# Designing a minibinder for a saccharopine dehydrogenase related protein

The target is the saccharopine dehydrogenase related protein of Pediococcus argentinicus.

Target sequence: MMTNVLIIGATGGMGTFTTQNLLKETDYKITVFVRTPSKLPTDISENDRVTVVQGDATKVVELKSAMDNQDIVYANLGPWLKTEMANSIIEAMRQKELHRLIWIGCLGVDDEVPGKFGEWNKETLVPDGYLATETGAVRLIEASDLNYTIIRPSWLSDEDEVDYEVTRQGDLLTGTEVSRKSVADFVTKLIQDPNQHEKESIGLNKPGTDGDKPSWY

Starting binder: MEENFEIKTFIDEEKDITIIIAVNLDTGFVYLKIIERNGPGFEIPFKRSFDLEGVNDVDDAYDLMEELFY

The predicted pose of the binder on its target:
């Protein structure tokens, strides 16, 4: 049986790595929904199993044009207009009768980051509304009828490594860092076993990175 | 305290968003401020190397922001 995956935000690092991983590890058909198709690596854009759809994730009609015969939706979107994009994705999926959503959120939306790291993280992410926007989007998804998994990465690094551990909802998240490749590895595995972590929120961090802030700050 | 910045500003007229991208050339930190008409701005430091010469329109700015946040 052939699995069809829609990736919204495929030009971001985690989205690109996830797409490349799926093409290497599976025979799945992949639709990438991107604002700027020319930014896609050619190993993605020229692949026979990849369909490229140009569009704006705030537009329900444009999202729906990418949602025929999809089994899983993976969304990896930035914080600008994120509640609007979340609402549009939820509505487009409802109209197309899609249910499985994997959503990249961020650490801290469940107040799960303790101690000095938690204080530093709030001082960094609260004043300009970043954490509130990320939290708002997650709450919209949690309130929906979707079969979601929310992923809460720690601060993202560009280290060329796959090294991470998982925290469940209700657990504290103390590791300060995780590589984009690590998050992409987790997402790739989840797409291949999508019955895992249904209606859960999952934290991801690199082991051994507990501290007051990410090492590069 | 003197800071060495490269700054570019972009306006998305349709969405009524102003995007300001500043790079501290001494530290490598990127500062991103997004001003929505009725929403908060974002100002988040990122430690990533790049230059702004390839960031010429609002679509380039959105693409850079996706790279910074994902």
């Amino acid at each position: 049986m052939m699995t069809n995956v829609l990736i919204i935000g495929a030009t971001g690092g985690m989205g690109t790595f996830t797409t490349q991983n799926l093409l290497k590890e599976t025979d799945y058909k992949i639709t990438v929904f991107v604002r700027t198709p020319s930014k896609l690596p050619t190993d993605i854009s020229e692949n026979d199993r990849v369909t490229v759809v140009q569009g704006d994730a705030t537009k329900v009609v444009e999202l729906k044009s990418a949602m025929d015969n999809q089994d899983i939706v993976y969304a990896n979107l930035g914080p600008w207009l994120k509640t609007e994009m979340a609402n549009s994705i939820i509505e487009a999926m409802r109209q197309k009768e899609l249910h499985r959503l994997i959503w990249i959120g961020c650490l801290g939306v469940d107040d799960e980051v303790p101690g000095k790291f938690g204080e530093w993280n709030k001082e960094t992410l609260v004043p300009d509304g970043y954490l509130a926007t990320e939290t708002g989007a997650v709450r919209l998804i949690e309130a929906s009828d979707l079969n979601y998994t929310i992923i809460r990465p720690s601060w993202l690094s560009d280290e060329d490594e796959v090294d991470y551990e998982v925290t469940r909802q209700g657990d504290l998240l103390t590791g300060t860092e995780v590589s984009r490749k690590s998050v992409a590895d987790f997402v790739t595995k989840l797409i291949q076993d999508p019955n895992q972590h249904e209606k859960e929120s999952i934290g991801l961090n690199k082991p051994g990175t507990d501290g007051d802030k990410p090492s590069w700050y | 305290m003197e800071e060495n910045f490269e700054i570019k500003t972009f306006i998305d007229e349709e969405k009524d968003i102003t995007i300001i991208i500043a790079v501290n050339l001494d530290t490598g930190f990127v500062y991103l401020k997004i001003i929505e008409r009725n929403g908060p701005g974002f100002e988040i430091p990122f430690k990533r190397s790049f230059d702004l010469e390839g960031v010429n329109d609002v679509d380039d700015a959105y693409d850079l922001m996706e790279e910074l946040f994902y």

Nothing here is measured in a lab: every structure is computed, and a prediction model's interface score decides each outcome.

## Round 1

Q: Binder Phe42, in strand 4, rests against target Pro79, Asp128 and Tyr130, while Asp60, in the binder's helix, forms a salt bridge with target Lys39. What happens with Phe42 to Gln and Asp60 to Gln?

A: Predicted affinity falls sharply, so the starting binder remains the working design. The variant cannot be placed reliably on the target. Losing a hydrophobic ring, a charge pair or both may be responsible.

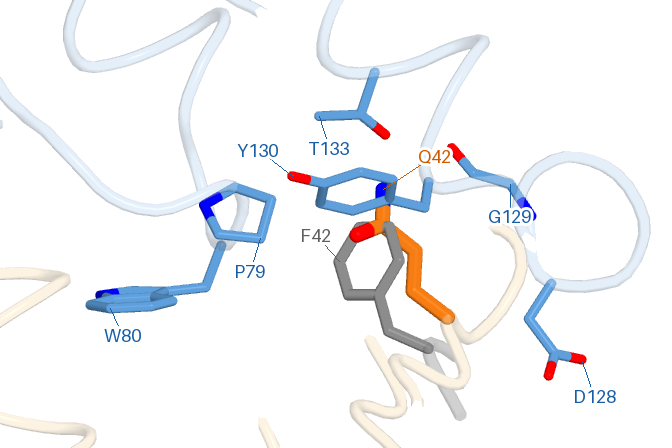
Phe42 to Gln, overlaid on the earlier pose near target Pro79, Asp128 and Tyr130, with the old side chain gray, the new one orange and target residues blue. Throughout, dashed lines are the polar contacts of just the one model drawn; the description keeps to bonds found in a majority of the models.

## Round 2

Q: Binder Ile44, in strand 4, touches target Tyr130. The binder's terminal Tyr70 lies against target Gly12 and Asn76 to Gly78, hydrogen bonding to the backbone there. How do Ile44 to Thr and Tyr70 to His fare?

A: The prediction hardly moves, and neither is kept. Thr44 only grazes the target, while His70 hydrogen bonds to target Asn76 and the Leu77 backbone, suggesting that a smaller polar ring can stand in for tyrosine.

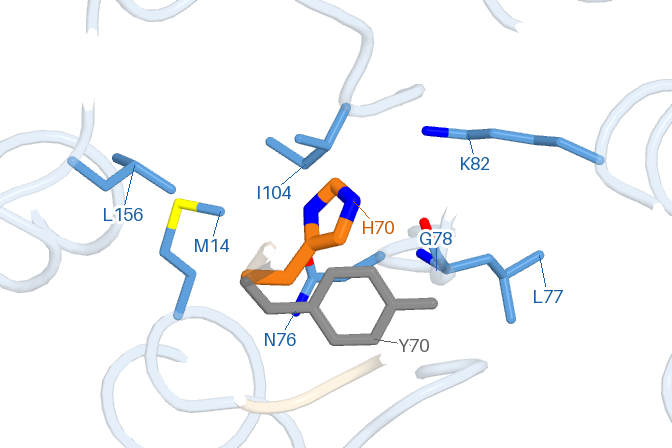
Tyr70 to His, with target Met14, Asn76 and Leu77.

## Round 3

Q: Binder loop residue Gly41 brushes target Asp128 and Gly129. Glu43, in strand 4, makes a backbone hydrogen bond to that aspartate despite their shared charge. What follows from Gly41 to Ile and Glu43 to His?

A: The variant ties with the working design, which stays. Both new residues bond to target Asp128 through their backbones, and removing the like charge brings no evident gain.

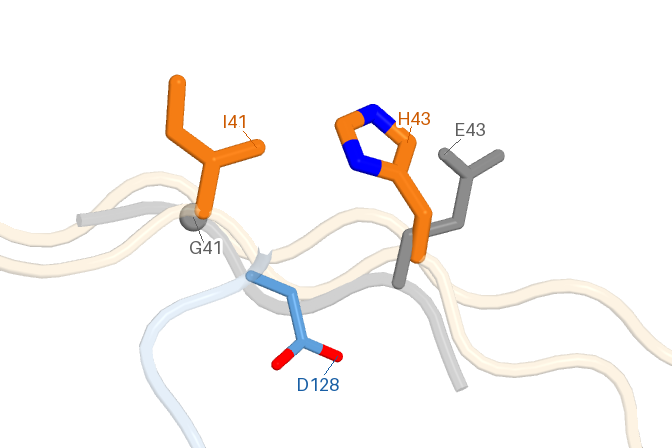
Gly41 to Ile and Glu43 to His, beside target Asp128.

## Round 4

Q: Binder Gly41 skims target Asp128 and Gly129, and Glu67, in the helix, skims target Arg180. What about Gly41 to Arg with Glu67 to Gln?

A: Predicted affinity holds steady, and the pair is dropped. Both new residues stay at the fringe of the interface, which may explain why their charges matter little.

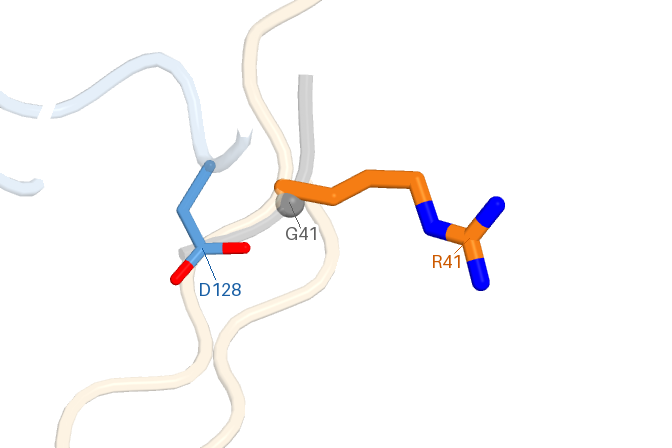
Gly41 to Arg, near target Asp128.

## Round 5

Q: Binder Met65, in the helix, leans on target Trp80, and binder Tyr70 bonds to the backbones of target Gly13, Leu77 and Gly78. What do Met65 to Val and Tyr70 to Asn do?

A: This variant comes out ahead in the prediction and becomes the working design. Val65 touches target Pro79 as well as Trp80. Asn70 adds hydrogen bonds to the backbones of target Met14 and Asn76, while losing the one to Gly78. A compact amide plausibly suits this backbone-lined site, though either mutation could supply the gain.

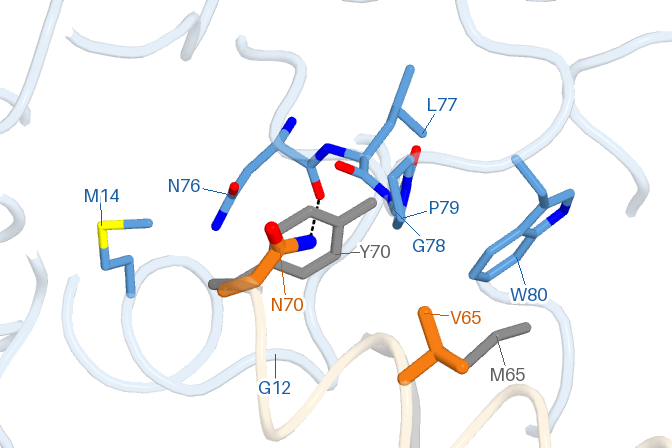
Tyr70 to Asn and Met65 to Val, with target Met14, Asn76, Pro79 and Trp80.

## Round 6

Q: Binder Glu36, in strand 3, hydrogen bonds to the target's Leu81 backbone. Asp63, in the binder's helix, pairs with target Arg35 and touches Lys39. Where do Glu36 to Trp and Asp63 to Glu lead?

A: The result is inferior by the score and is discarded. Trp36 touches target Leu81 without the hydrogen bond, and Glu63 bonds to target Thr11 and Thr36. Binder positions 63 and 66 both lose salt bridges to target Arg35, which may contribute.

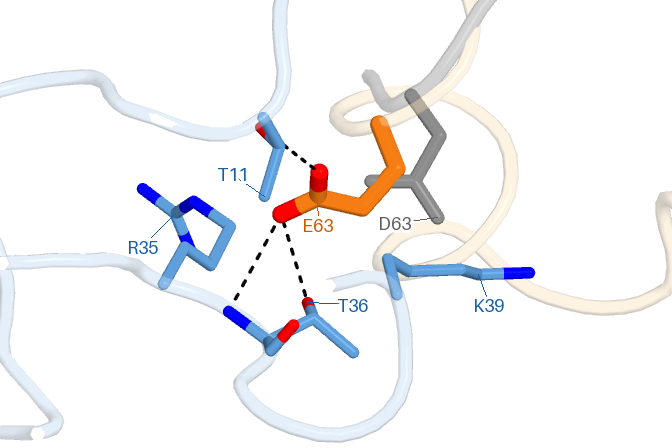
Asp63 to Glu, among target Thr11, Arg35, Thr36 and Lys39.

## Round 7

Q: Binder Glu67 lightly contacts target Arg180, and binder Asn70 bonds to target Gly13, Met14, Asn76 and Leu77. What comes of Glu67 to Asn and Asn70 to Tyr?

A: Predicted affinity falls, so the working design stands. Asn67 remains peripheral. Tyr70 reaches target Lys82 and Glu134 but gives up the bonds to Gly13, Asn76 and Leu77, hinting that these matter more than added bulk.

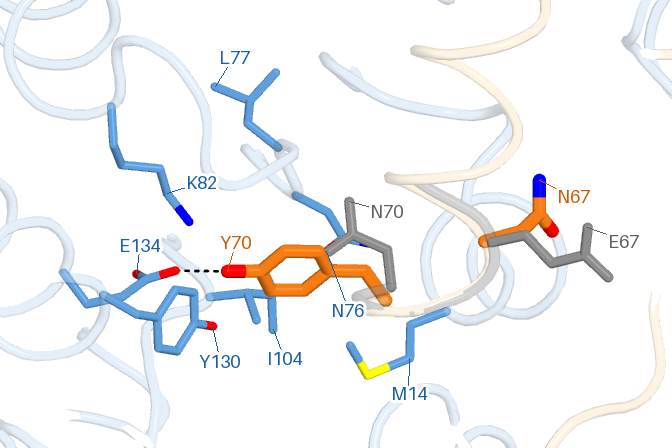
Asn70 to Tyr and Glu67 to Asn, with target Asn76, Leu77, Lys82 and Glu134.

## Round 8

Q: Binder loop residue Lys15 forms a salt bridge with target Asp56, as binder Asp63 does with target Arg35. How do Lys15 to Ser and Asp63 to Arg compare?

A: They come out about level and are not adopted. Both bridges vanish, and Arg63 sits near the target's positive Lys39. New bridges, from binder Arg37 to target Glu84 and binder Asp60 to target Lys39, may compensate.

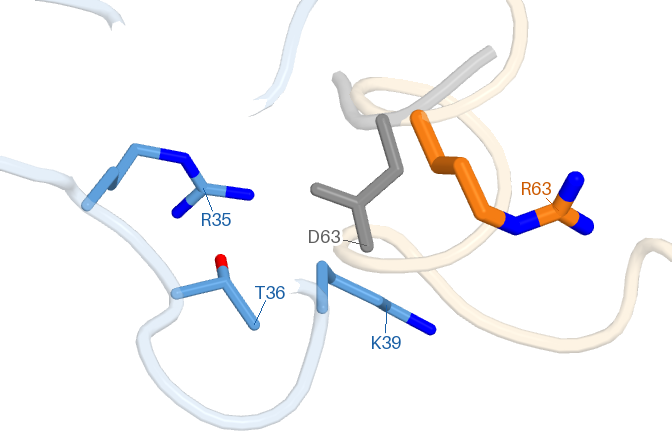
Asp63 to Arg, beside target Arg35, Thr36 and Lys39.

## Round 9

Q: In the binder's helix, Tyr62 lies against target Arg35 and Trp80, and neighboring Asp63 pairs with that arginine. What is the effect of Tyr62 to Arg and Asp63 to Glu?

A: The variant lands far behind in the prediction and is set aside. Arg62 puts positive charge beside target Arg35, which loses its bridges to binder positions 63 and 66. Glu63 bonds to target Thr11. Repulsion is a plausible cause, but the longer acid may share the blame.

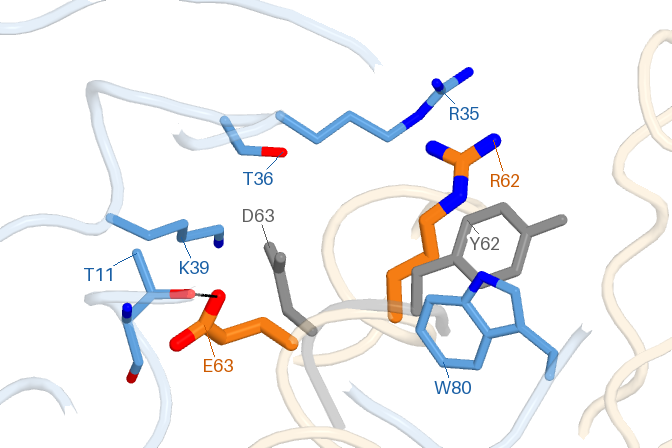
Asp63 to Glu and Tyr62 to Arg, with target Thr11, Arg35 and Trp80.

## Round 10

Q: Binder Lys15 pairs with target Asp56, and binder Glu36 bonds to the target's Leu81 backbone. What happens with Lys15 to Leu and Glu36 to Val?

A: By the score this pair is inferior, and it is not kept. Both side chains touch target Leu81, but neither can hydrogen bond. Since round 8 tolerates losing the lysine, the lost bond at position 36 is perhaps the likelier cost.

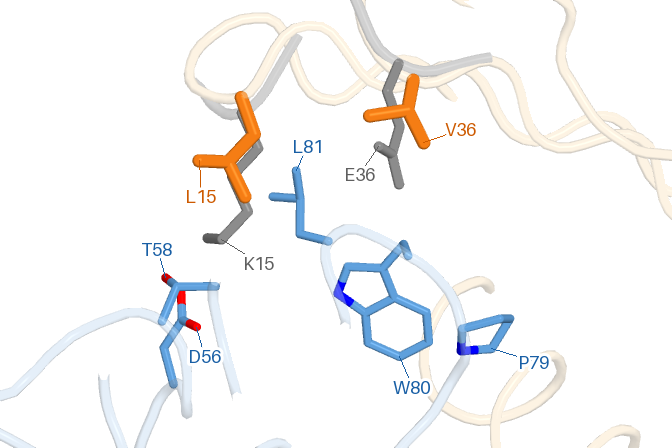
Lys15 to Leu and Glu36 to Val, near target Asp56 and Leu81.

## Round 11

Q: Binder Lys15 contacts target Asp56 and Leu81, while Lys47, in another binder loop, rests on target Trp216. How do Lys15 to His and Lys47 to Pro fare?

A: Predicted affinity rises, and both enter the working design. His15 hydrogen bonds to target Asp56, and Pro47 meets target Tyr217 as well as Trp216. Proline may help by stiffening the loop and laying its ring against these aromatics.

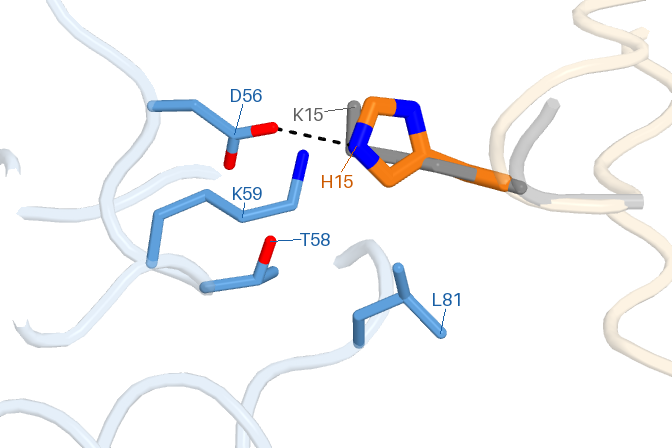
Lys15 to His, with target Asp56, Thr58, Lys59 and Leu81.

## Round 12

Q: Binder Glu36 now touches target Trp80 besides bonding to Leu81, and binder Ile44 meets target Tyr130 and Trp155. What about Glu36 to Pro and Ile44 to Val?

A: The variant is far inferior by the score and is dropped. Pro36 has no consistent target contact, Val44 loses target Tyr130, and binder Arg37 and Asp63 each lose a salt bridge. These losses may add up.

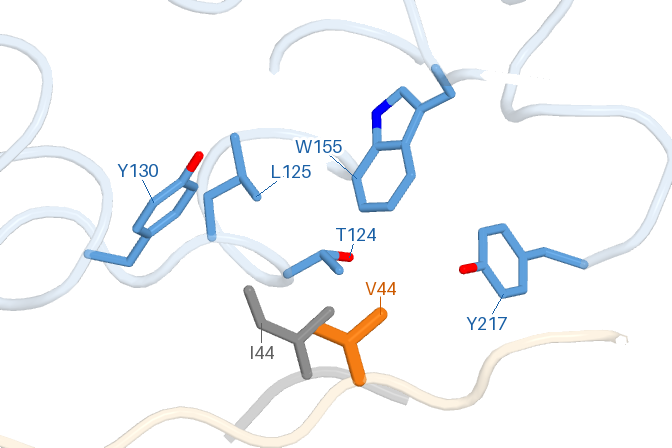
Ile44 to Val, near target Thr124, Tyr130 and Trp155.

## Round 13

Q: Binder Asp63 bridges to target Arg35 and Lys39, while binder Asn70 bonds to target Gly13, Met14, Asn76 and Leu77. What follows from Asp63 to Asn and Asn70 to Ile?

A: Predicted affinity falls steeply, leaving the working design unchanged. No trustworthy placement emerges. Isoleucine's branched side chain cannot hydrogen bond, making it the stronger suspect, given that round 8 tolerates losing the acid at position 63.

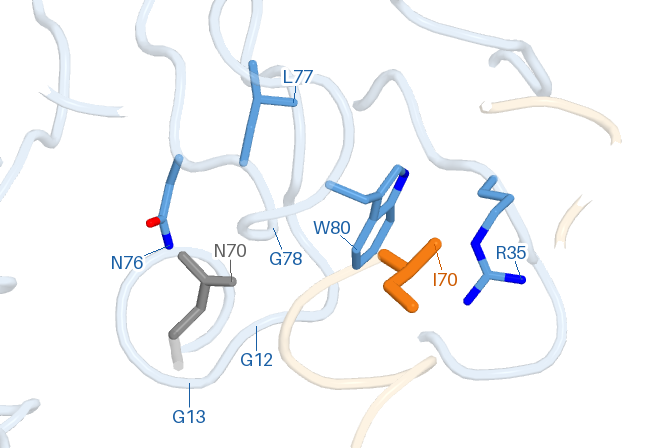
Asn70 to Ile, overlaid on the earlier pose near target Gly13, Asn76 and Leu77.

## Round 14

Q: Binder Pro45, in strand 4, makes a backbone hydrogen bond to target Tyr217, and binder loop residue Arg48 has no regular partner. What do Pro45 to Phe and Arg48 to Lys do?

A: Superior by the score, this becomes the working design. Phe45 keeps the bond and also lies against target Tyr217, while Lys48 forms a salt bridge with target Asp158. Either addition could explain the gain, which comes even as binder Glu36 loses its hold on the target.

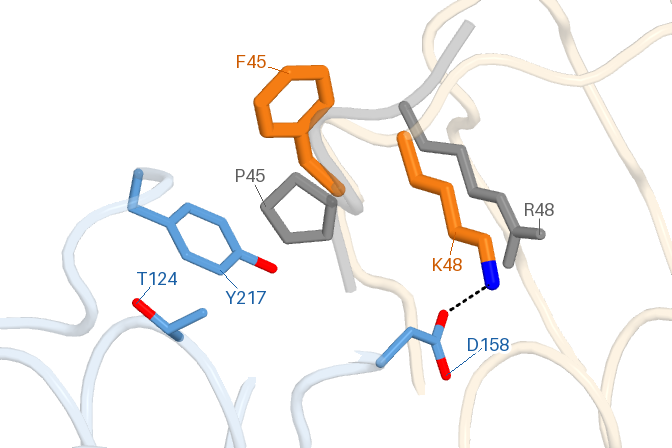
Pro45 to Phe and Arg48 to Lys, with target Thr124, Asp158 and Tyr217.

## Round 15

Q: Binder Ile44 touches target Thr124 and Trp155, and binder Asn70 still bonds to target Gly13, Met14, Asn76 and Leu77. Where do Ile44 to Val and Asn70 to Gly lead?

A: They come out behind in the prediction and are discarded. Val44 shifts to target Leu125, and Gly70 makes only a backbone bond to target Arg180. Losing the terminal hydrogen bond network probably hurts, though valine may too.

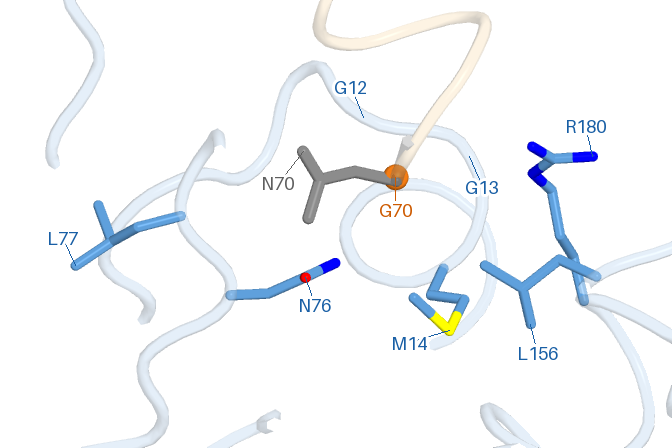
Asn70 to Gly, among target Gly13, Met14, Asn76 and Arg180.

## Round 16

Q: Binder loop residue Glu14 pairs with target Lys59 near the target's Asp56, and binder Glu43 sits near target Asp128. What comes of Glu14 to Lys and Glu43 to Phe?

A: Predicted affinity falls, so neither stays. Lys14 pairs with target Asp56 instead, and Phe43 rests on target Asp128. With the like-charge clashes relieved, the contacts do not readily explain the decline.

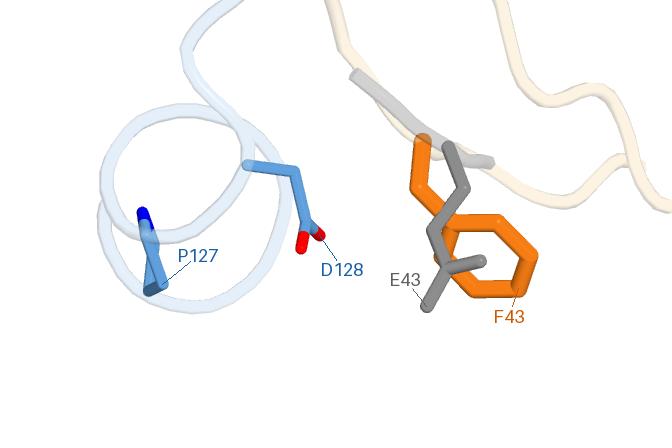
Glu43 to Phe, beside target Pro127 and Asp128.

## Round 17

Q: Binder His15 hydrogen bonds to target Asp56 and Thr58, while binder Glu36 just brushes target Trp80 and Leu81. How do His15 to Lys and Glu36 to Pro compare?

A: The score is essentially unchanged, and the working design stands. Lys15 restores the bridge to target Asp56, and Pro36 finds no lasting partner. Proline may be tolerated here because, unlike in round 12, the glutamate has little contact to lose.

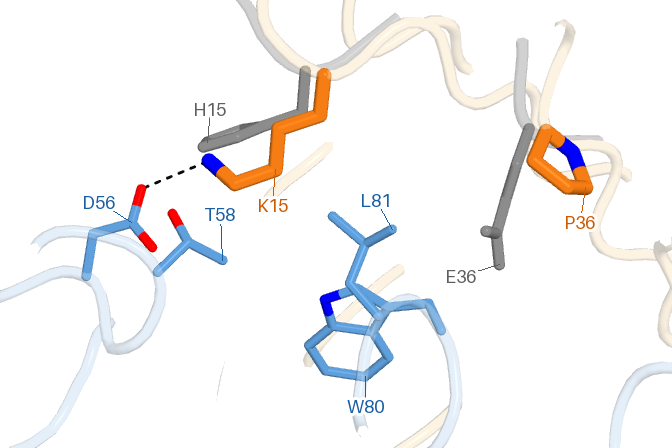
His15 to Lys and Glu36 to Pro, with target Asp56, Thr58, Trp80 and Leu81.

## Round 18

Q: Binder Phe42 lies against target Pro79 and Tyr130, and the backbone of binder Glu67 bonds to target Arg180. What happens with Phe42 to Ile and Glu67 to Asp?

A: The prediction is roughly even, and neither is carried forward. Those contacts survive, and Asp67 adds a bridge to target Lys39. Position 42 may need hydrophobic bulk more than a ring.

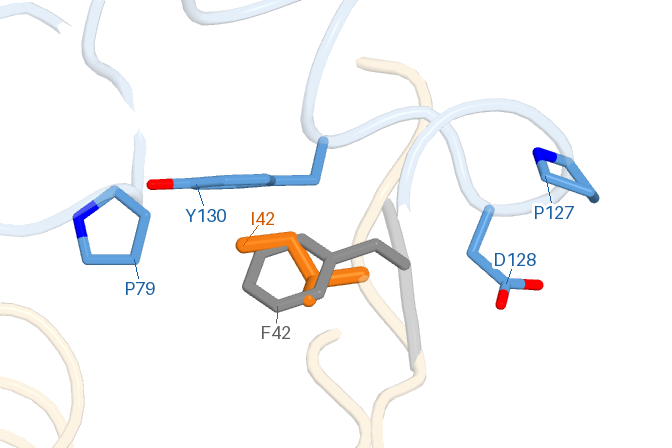
Phe42 to Ile, near target Pro79 and Tyr130.

## What the target wants

The best design overall comes from round 14 and is far superior to the start by the score. It carries Lys15 to His, Pro45 to Phe, Lys47 to Pro, Arg48 to Lys, Met65 to Val and Tyr70 to Asn.

Final binder: MEENFEIKTFIDEEHDITIIIAVNLDTGFVYLKIIERNGPGFEIFFPKSFDLEGVNDVDDAYDLVEELFN

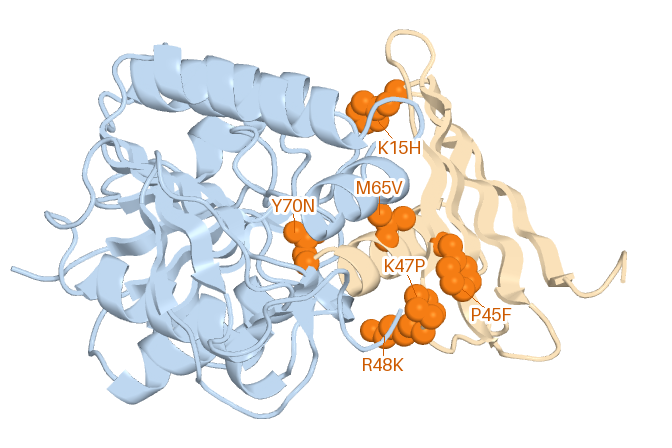
The final complex, with the target pale blue, the binder pale orange and side chains that differ from the start as orange spheres.

Because mutations come in pairs, preferences at single positions are inferences. The predictions favor a compact polar side chain at binder position 70, where asparagine bonds to target Asn76 and Leu77 while its backbone meets target Gly13 and Met14. They also favor hydrophobic binder residues at 17, 42, 62, 65 and 69 around target Pro79, Trp80, Leu81 and Tyr130, with binder Phe45 and Pro47 against the target's Trp216 and Tyr217 patch.

Around these, the favored design offers helix acids to target Arg35, a lysine at 48 to target Asp158, and histidine or lysine at 15 to target Asp56. The predictions argue against replacing binder Asn70 with Tyr, Ile or Gly, and more tentatively against Gln42, Val44, Arg62 or Glu63 in the binder, or removing its Glu36 while that residue bonds to the target.